The binder covers a largely helical surface of a ComF family protein from Brevibacterium, where leucine-rich patches are bordered by charged side chains and loops. All structures here are predicted, and every outcome is computed from their interfaces rather than measured.

Target sequence: MGAPRARGPVTAWAAAAADELAELVIPRACVGCGADTVSVCGHCLTGMATETITALPRYGTAAVTAAGSYTGVLRAALVAFKESGRKDLAPLLGLQLARAIITCLQEIPTPGGLVLLVPVPATPKARRARDGNHVAQLCEEAAQLLAADRLRVHTAELLTVRRHRDQVGFGARSRRRNVRGSHALDTRLTPRARHAVSQTTTVLVDDICTTGATLAESARALRAGGILPCGTAVIALAPGSGSLER

Starting minibinder, 71 residues: MKKKKKATPEQIEEAKRMFREVLENSPKNEIDDNFGSLLIKYILKEFGLDADSYEAIKKEYEEIKEERKKR

The predicted pose of the binder on its target:
Amino acid sequence: MGAPRARGPVTAWAAAAADELAELVIPRACVGCGADTVSVCGHCLTGMATETITALPRYGTAAVTAAGSYTGVLRAALVAFKESGRKDLAPLLGLQLARAIITCLQEIPTPGGLVLLVPVPATPKARRARDGNHVAQLCEEAAQLLAADRLRVHTAELLTVRRHRDQVGFGARSRRRNVRGSHALDTRLTPRARHAVSQTTTVLVDDICTTGATLAESARALRAGGILPCGTAVIALAPGSGSLER
Amino acid sequence: MKKKKKATPEQIEEAKRMFREVLENSPKNEIDDNFGSLLIKYILKEFGLDADSYEAIKKEYEEIKEERKKR
Repeated sequence: MGAPRARGPVTAWAAAAADELAELVIPRACVGCGADTVSVCGHCLTGMATETITALPRYGTAAVTAAGSYTGVLRAALVAFKESGRKDLAPLLGLQLARAIITCLQEIPTPGGLVLLVPVPATPKARRARDGNHVAQLCEEAAQLLAADRLRVHTAELLTVRRHRDQVGFGARSRRRNVRGSHALDTRLTPRARHAVSQTTTVLVDDICTTGATLAESARALRAGGILPCGTAVIALAPGSGSLER
Repeated sequence: MKKKKKATPEQIEEAKRMFREVLENSPKNEIDDNFGSLLIKYILKEFGLDADSYEAIKKEYEEIKEERKKR
């Protein structure tokens, strides 16, 4: 039985290739074009400085504000952050989320200058795969950029995902990818905390909006607990209901 | 968090170049004071620059704003 790490010719070839690339592989390359030593170059960042988008998604009754469409450099950054371990992109994605939030807040009263960013919840599986709630991580990045003398912004993880056997009246298979009833207020919230949150400006946040089903379910769960989200912000709007648009 | 390092002139100039590139190449109607302020903070973080470097980049922003008004 060979050593667990012995890879034979492939391992030797990979090691030689890695040595050749070590001087080229700075930990960061521009997520848009691949040529720079920073997370995003000025040219690609310029391409992301488009007008924010507001749309009414297929599910839910609330408009959603996005930094842009789920395409181009914005899509590349979201994919690399979520799937390829490019955690250096968190500040860039936080900038885009902050753009969506500040647009959203232009029409919302913020008494006392306090805003809570409420991320959609992550399933336990997703939390393990990504070392926590990646939407909450992006909320923290956005909150740091949004903070100002008269504006305090905090992330409040108010929601959890119920296990399938705890979901209200729905069988998981018969719902077929339906998230309805799957979100709930965190039971660790005291009545005092719930009341304080209900008196505070809240913005519901996700990274990508496709059909709006996830956002609609989070909004339902908040409302069931007496918390009315004042706005809804995402980094990117995907066209239609994804693969269902064929 | 580590103690903040004083930015080198090269780091400050690189941050200014990126900032100017984004602002000069974006449509005028896509840049407002909210975006400019967010962009400054982002660039400071991306380049690991401290609050003292903020003034240098903010000065650049104000110059660009004046240039755009004169057009």

The binder meets this surface with its first two helices and the loop between them. Substitutions always refer to the binder, and each mutant is compared with the reference, the best design so far.

The first mutant is p.Glu21Gln/p.Glu30Met/p.Ser37Arg/p.Leu38Met. Originally, Glu21 hydrogen-bonds to the backbone of target His43, Glu30 lies against target Glu51, Ser37 has no steady partner, and Leu38 rests among target Ala98, Arg99, Leu145 and Leu146. Predicted affinity increases, making this the reference. Gln21 loses the hydrogen bond, Met38 keeps leucine's partners, and Met30 covers target Ala49 to Glu51. Relief of repulsion between the glutamates may contribute, although no substitution is isolated.

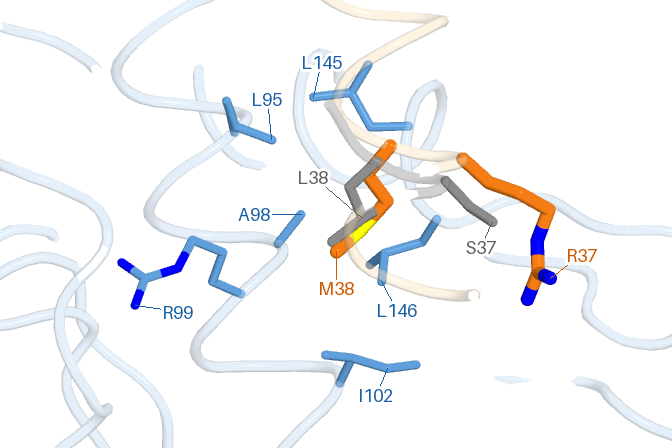
The p.Leu38Met/p.Ser37Arg substitutions near target Arg99, Leu145 and Leu146, with old side chains gray, new ones orange and target residues blue. In every panel, a dashed line is a polar contact in that particular model; the text follows the consensus of the predictions, so the two can differ.

In p.Lys3Leu/p.Met30Glu/p.Leu39Val/p.Lys41Ile, the main contacts at stake belong to Met30 and to Lys41, which reaches from the second helix to the backbone of target Gln144 and Ala147. The mutant scores far below the reference. No reliable binding arrangement emerges, so blaming the removal of lysine's hydrogen-bonding group remains conjecture.

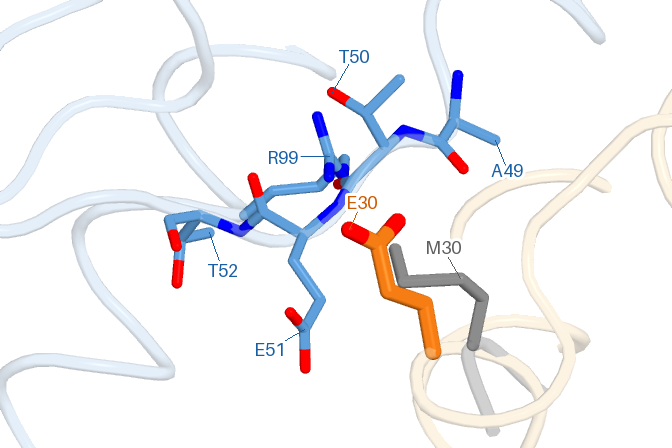
The p.Met30Glu substitution, overlaid on the reference pose, near target Glu51 and Arg99.

The pair p.Asn29Ser/p.Phe35Tyr alters a loop asparagine that grazes target Glu51 and a second-helix ring lying on target Arg99. Predicted affinity is essentially unchanged, and the reference stands. Ser29 hydrogen-bonds to that glutamate and Tyr35 stays on the arginine, suggesting that the extra ring hydroxyl adds little.

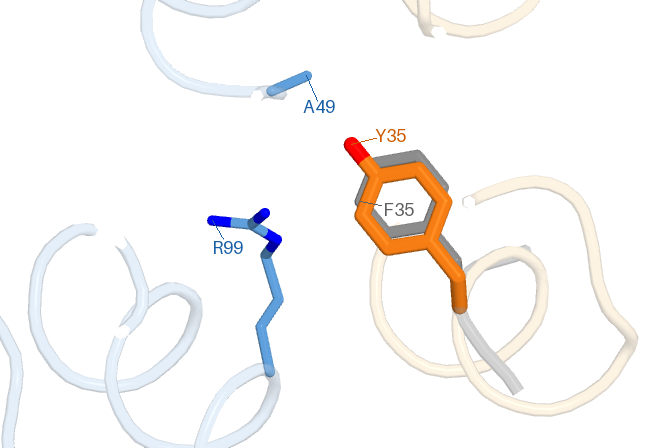
The p.Phe35Tyr substitution beside target Ala49 and Arg99.

With p.Lys3Met/p.Ser26Tyr/p.Asn29His/p.Glu46Val, three residues with little or no contact change alongside Glu46, which bonds to the backbone of target Ser39. The mutant scores level with the reference and is not retained. Tyr26 lies on target Thr46 and Ala49, His29 bonds to target Glu51, and Val46 meets target Val38 and Pro91. These gains may offset the lost bond.

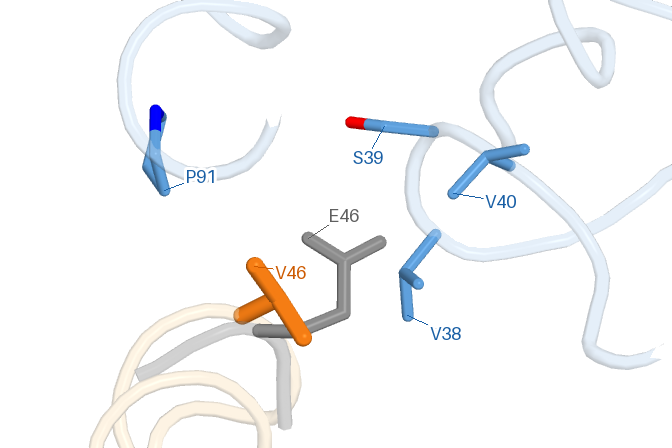
The p.Glu46Val substitution near target Val38, Ser39 and Pro91.

Mutant p.Ser26Leu/p.Met30Gln/p.Lys41Ile replaces a serine skimming target Ala49, the methionine packed there, and the backbone-binding lysine. The modelled interface deteriorates sharply. Leu26 settles on target Ala49, but Gln30 makes only glancing contact, and Ile41 touches target Leu145 without hydrogen bonding. Both losses plausibly matter, since glutamine is more polar than methionine and isoleucine's side chain cannot donate to a carbonyl.

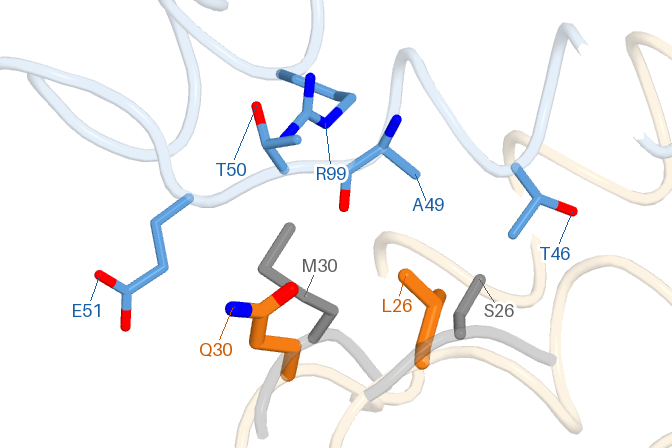
The p.Met30Gln/p.Ser26Leu substitutions near target Thr46, Ala49 and Glu51.

In p.Gln21Glu/p.Val22Ile/p.Pro27Leu/p.Asn34Asp, the original residues touch target Gly42, Leu45, Ala49 (faintly) and Ile102, respectively. Predicted affinity is lower. Glu21 recovers its bond to target His43 and Ile22 and Asp34 keep their partners, while Leu27 makes no lasting contact and binder Met30 leaves target Thr50. These small shifts do not clearly explain the decline.

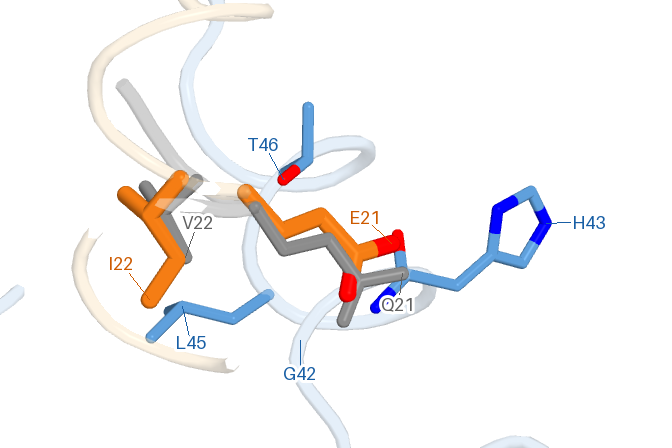
The p.Gln21Glu/p.Val22Ile substitutions beside target Gly42, His43 and Leu45.

The combination p.Val22Gln/p.Asn34Val/p.Lys45Asn revisits the residues on target Leu45 and Ile102 and replaces Lys45, which forms a salt bridge with target Glu141 and contacts target Pro91 and Gln144. Predicted affinity decreases steeply. Val34 keeps its partner, but Gln22 shifts to target Ala49 and Asn45 holds nothing steadily. Losing the long, charged side chain and putting a polar group at a hydrophobic contact are both likely costs.

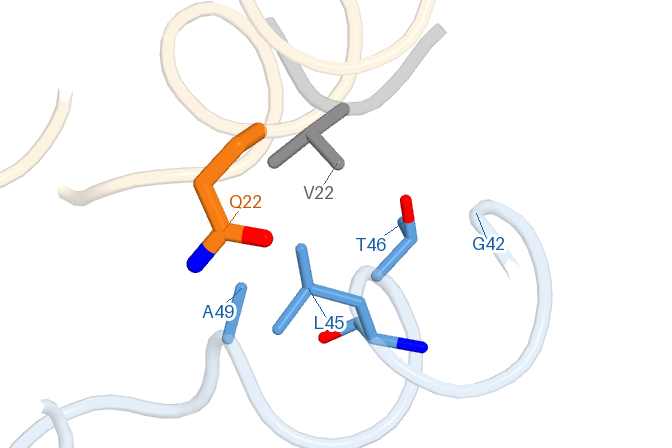
The p.Val22Gln substitution near target Leu45 and Ala49.

Of the residues changed in p.Ile12Leu/p.Asn29Ser/p.Asp33Pro, only Asn29 approaches the target, brushing its Glu51. The modelled interface improves, and all three substitutions are carried forward. Ser29 remains marginal, while binder Met30 moves from target Glu51 to Arg99. Proline may stabilize the start of the second helix, but the contacts establish no cause.

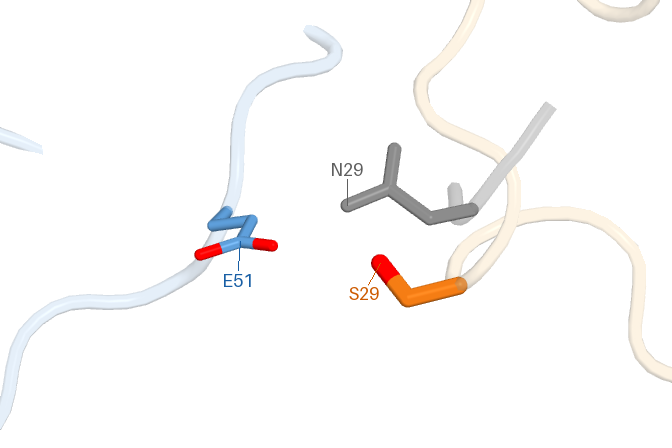
The p.Asn29Ser substitution beside target Glu51.

Mutant p.Asn25Glu/p.Ser26Leu/p.Asn34Gly/p.Lys41Glu alters light contacts with target Thr46 and Ala49, packing on target Ile102, and the lysine's backbone bonds. It scores far below the new reference. Although Glu25 gains packing on target Thr46, Gly34 leaves the isoleucine and Glu41 scarcely reaches target Leu145. A carboxylate is probably a poor partner for backbone carbonyls, and glycine may also loosen the helix.

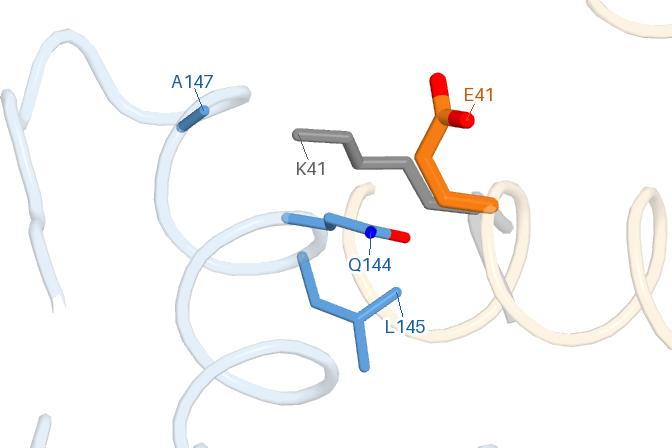
The p.Lys41Glu substitution near target Gln144, Leu145 and Ala147.

Before p.Met18Leu/p.Met30Glu/p.Met38Ile/p.Glu63Lys, Met18 lies on target Cys41 and Gly42, Met30 on target Ala49 and Arg99, and Met38 in the patch around target Leu146, while Glu63 has no partner. Predicted affinity holds about steady, leaving the reference in place. Leu18 reaches target Leu45, Ile38 adds target Leu95, and Glu30 forms a salt bridge with target Arg99 and bonds to target Thr52. Glutamate thus seems tolerable here when it finds complementary partners, though the other substitutions may compensate.

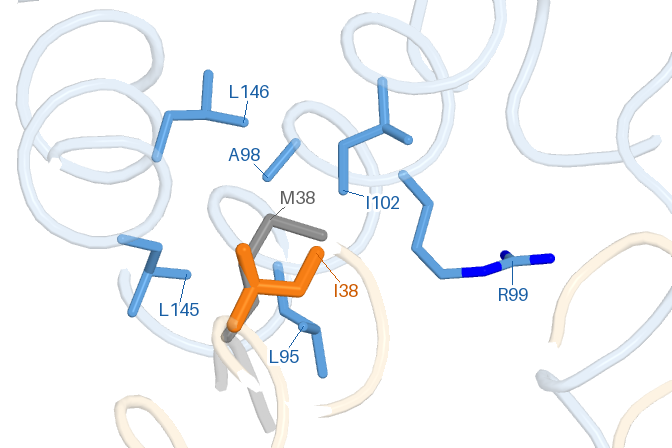
The p.Met38Ile substitution among target Leu95, Ile102, Leu145 and Leu146.

The pair p.Met38Tyr/p.Glu46Tyr changes the methionine in that patch and a glutamate that now bonds to target Arg28 and Ser39. The modelled interface deteriorates greatly. Tyr38 loses target Ala98, Arg99 and Ile102 and bonds to target Asp149, while Tyr46 trades its predecessor's partners for target Val38, Val40 and Cys41. The ring at position 38 may fit poorly, with the lost salt bridge a possible further cost.

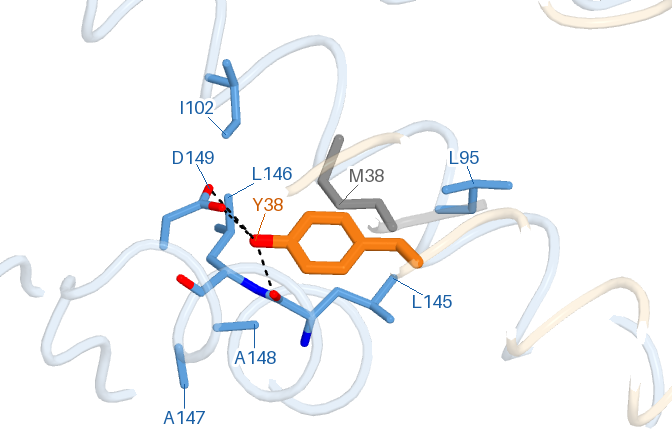
The p.Met38Tyr substitution near target Leu145, Leu146 and Asp149.

In p.Pro27Ile/p.Glu46Lys, the same glutamate changes together with a proline lightly touching target Ala49 and Glu51. Predicted affinity decreases. Lys46 bonds only to the backbone of target Val40, and binder Met30 loses its packing. Repulsion from target Arg28, a disturbed binder loop, or both could be responsible.

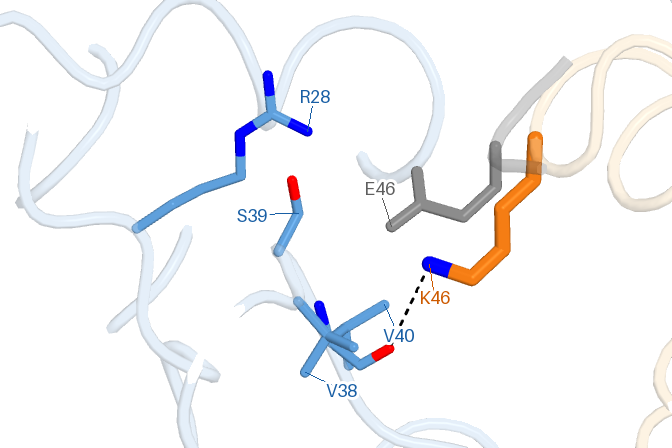
The p.Glu46Lys substitution near target Arg28, Ser39 and Val40.

Mutant p.Phe35Leu/p.Tyr42Arg/p.Lys45Leu spans the second helix, where Phe35 lies on target Arg99, Tyr42 nestles among target Leu45, Pro91, Leu92 and Leu95, and Lys45 pairs with target Glu141. Predicted affinity is much lower, and the binder cannot be placed with confidence. A charge in the tyrosine's hydrophobic site is a plausible cause, inseparable here from the other changes.

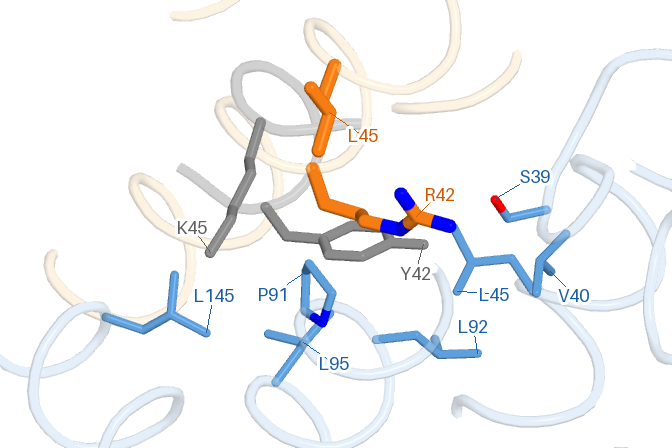
The p.Tyr42Arg/p.Lys45Leu substitutions with target Leu45, Pro91, Leu92 and Leu95.

The substitutions p.Met30Gly/p.Met38Phe replace two methionines that both touch target Arg99. This mutant scores far below the reference. Gly30 hardly meets the target, and although Phe38 retains methionine's partners, binder Arg37 and Lys41 lose bonds to the target backbone. The bulky ring may displace its helix, while glycine probably leaves the loop more mobile.

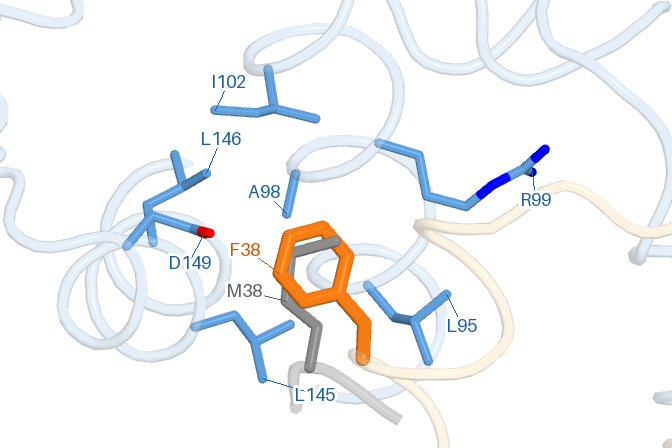
The p.Met38Phe substitution among target Ala98, Arg99, Ile102 and Leu146.

In p.Gln11Glu/p.Met18Leu/p.Ser26Ala/p.Lys28Leu, only Met18 starts with firm contacts, on target Cys41 and Gly42. Predicted affinity is higher, and the mutant becomes the reference. Leu18 moves onto target Leu45, binder Asn25 settles on target Thr46, and binder Pro27 on target Thr50 and Glu51. Closer seating of the first helix and loop may explain the gain, but Leu18 also appeared in a neutral mutant and cannot take sole credit.

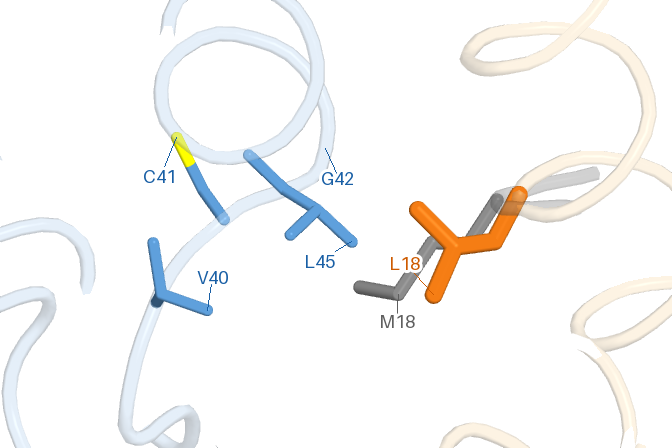
The p.Met18Leu substitution near target Cys41, Gly42 and Leu45.

The pair p.Ile31Val/p.Glu55Pro affects the loop and third helix, at residues with no persistent target contact. The modelled interface improves, and both substitutions are kept. Neither new residue engages the target, so any benefit is presumably indirect, perhaps through the binder's own conformation.

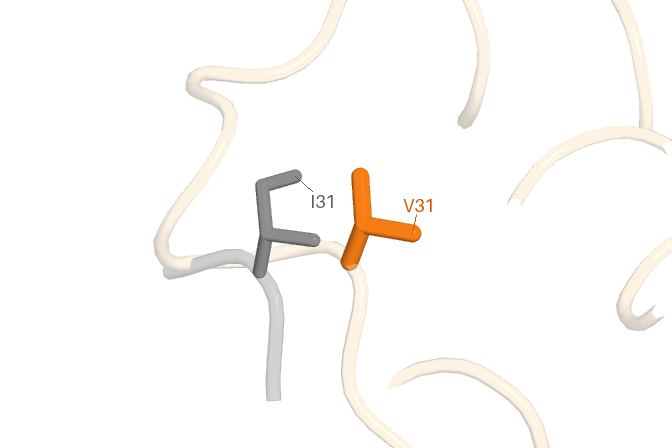
The p.Ile31Val substitution, with no target residue near enough to be drawn.

This last mutant is the best design overall, scoring far above the start with a confidently predicted interface.

Final sequence: MKKKKKATPEELEEAKRLFRQVLENAPLSMVDPNFGRMLIKYILKEFGLDADSYPAIKKEYEEIKEERKKR

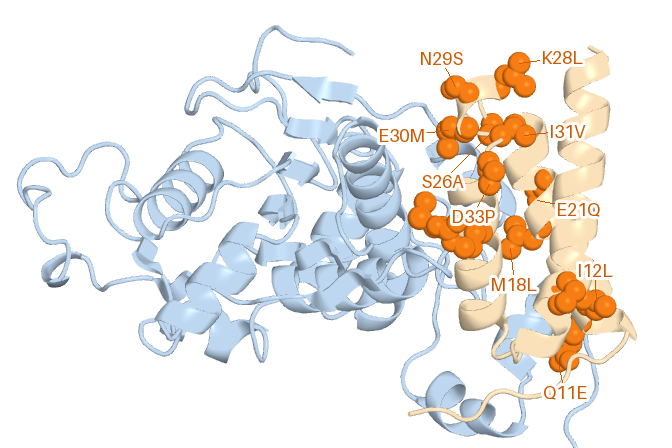
The final complex, with the target pale blue, the binder pale orange and side chains that differ from the start as orange spheres.

Taken together, the predictions favor a second helix with a hydrophobic centre and positively charged flanks. Binder position 38 suits a nonaromatic hydrophobic residue against target Ala98, Leu145 and Leu146, accompanied by an aromatic ring at 35 on target Arg99 and tyrosine at 42 among the target's leucines. Binder Lys41 supplies hydrogen bonds to the target backbone, and binder Lys45 pairs with target Glu141. Elsewhere, the favored binder places aliphatic residues at 18 and 22 on target Leu45, and methionine at 30 on target Ala49, although a suitably paired glutamate appears tolerable there.

The predictions disfavor mutants with an aromatic ring at binder position 38, glycine or glutamine at 30, glutamine at 22, arginine at 42, lysine at 46, or a replacement for Lys41 or Lys45, though each was tested only alongside other substitutions. They also favor some changes outside the contact surface, including two combinations that introduce proline, so positions that never touch the target still deserve attention.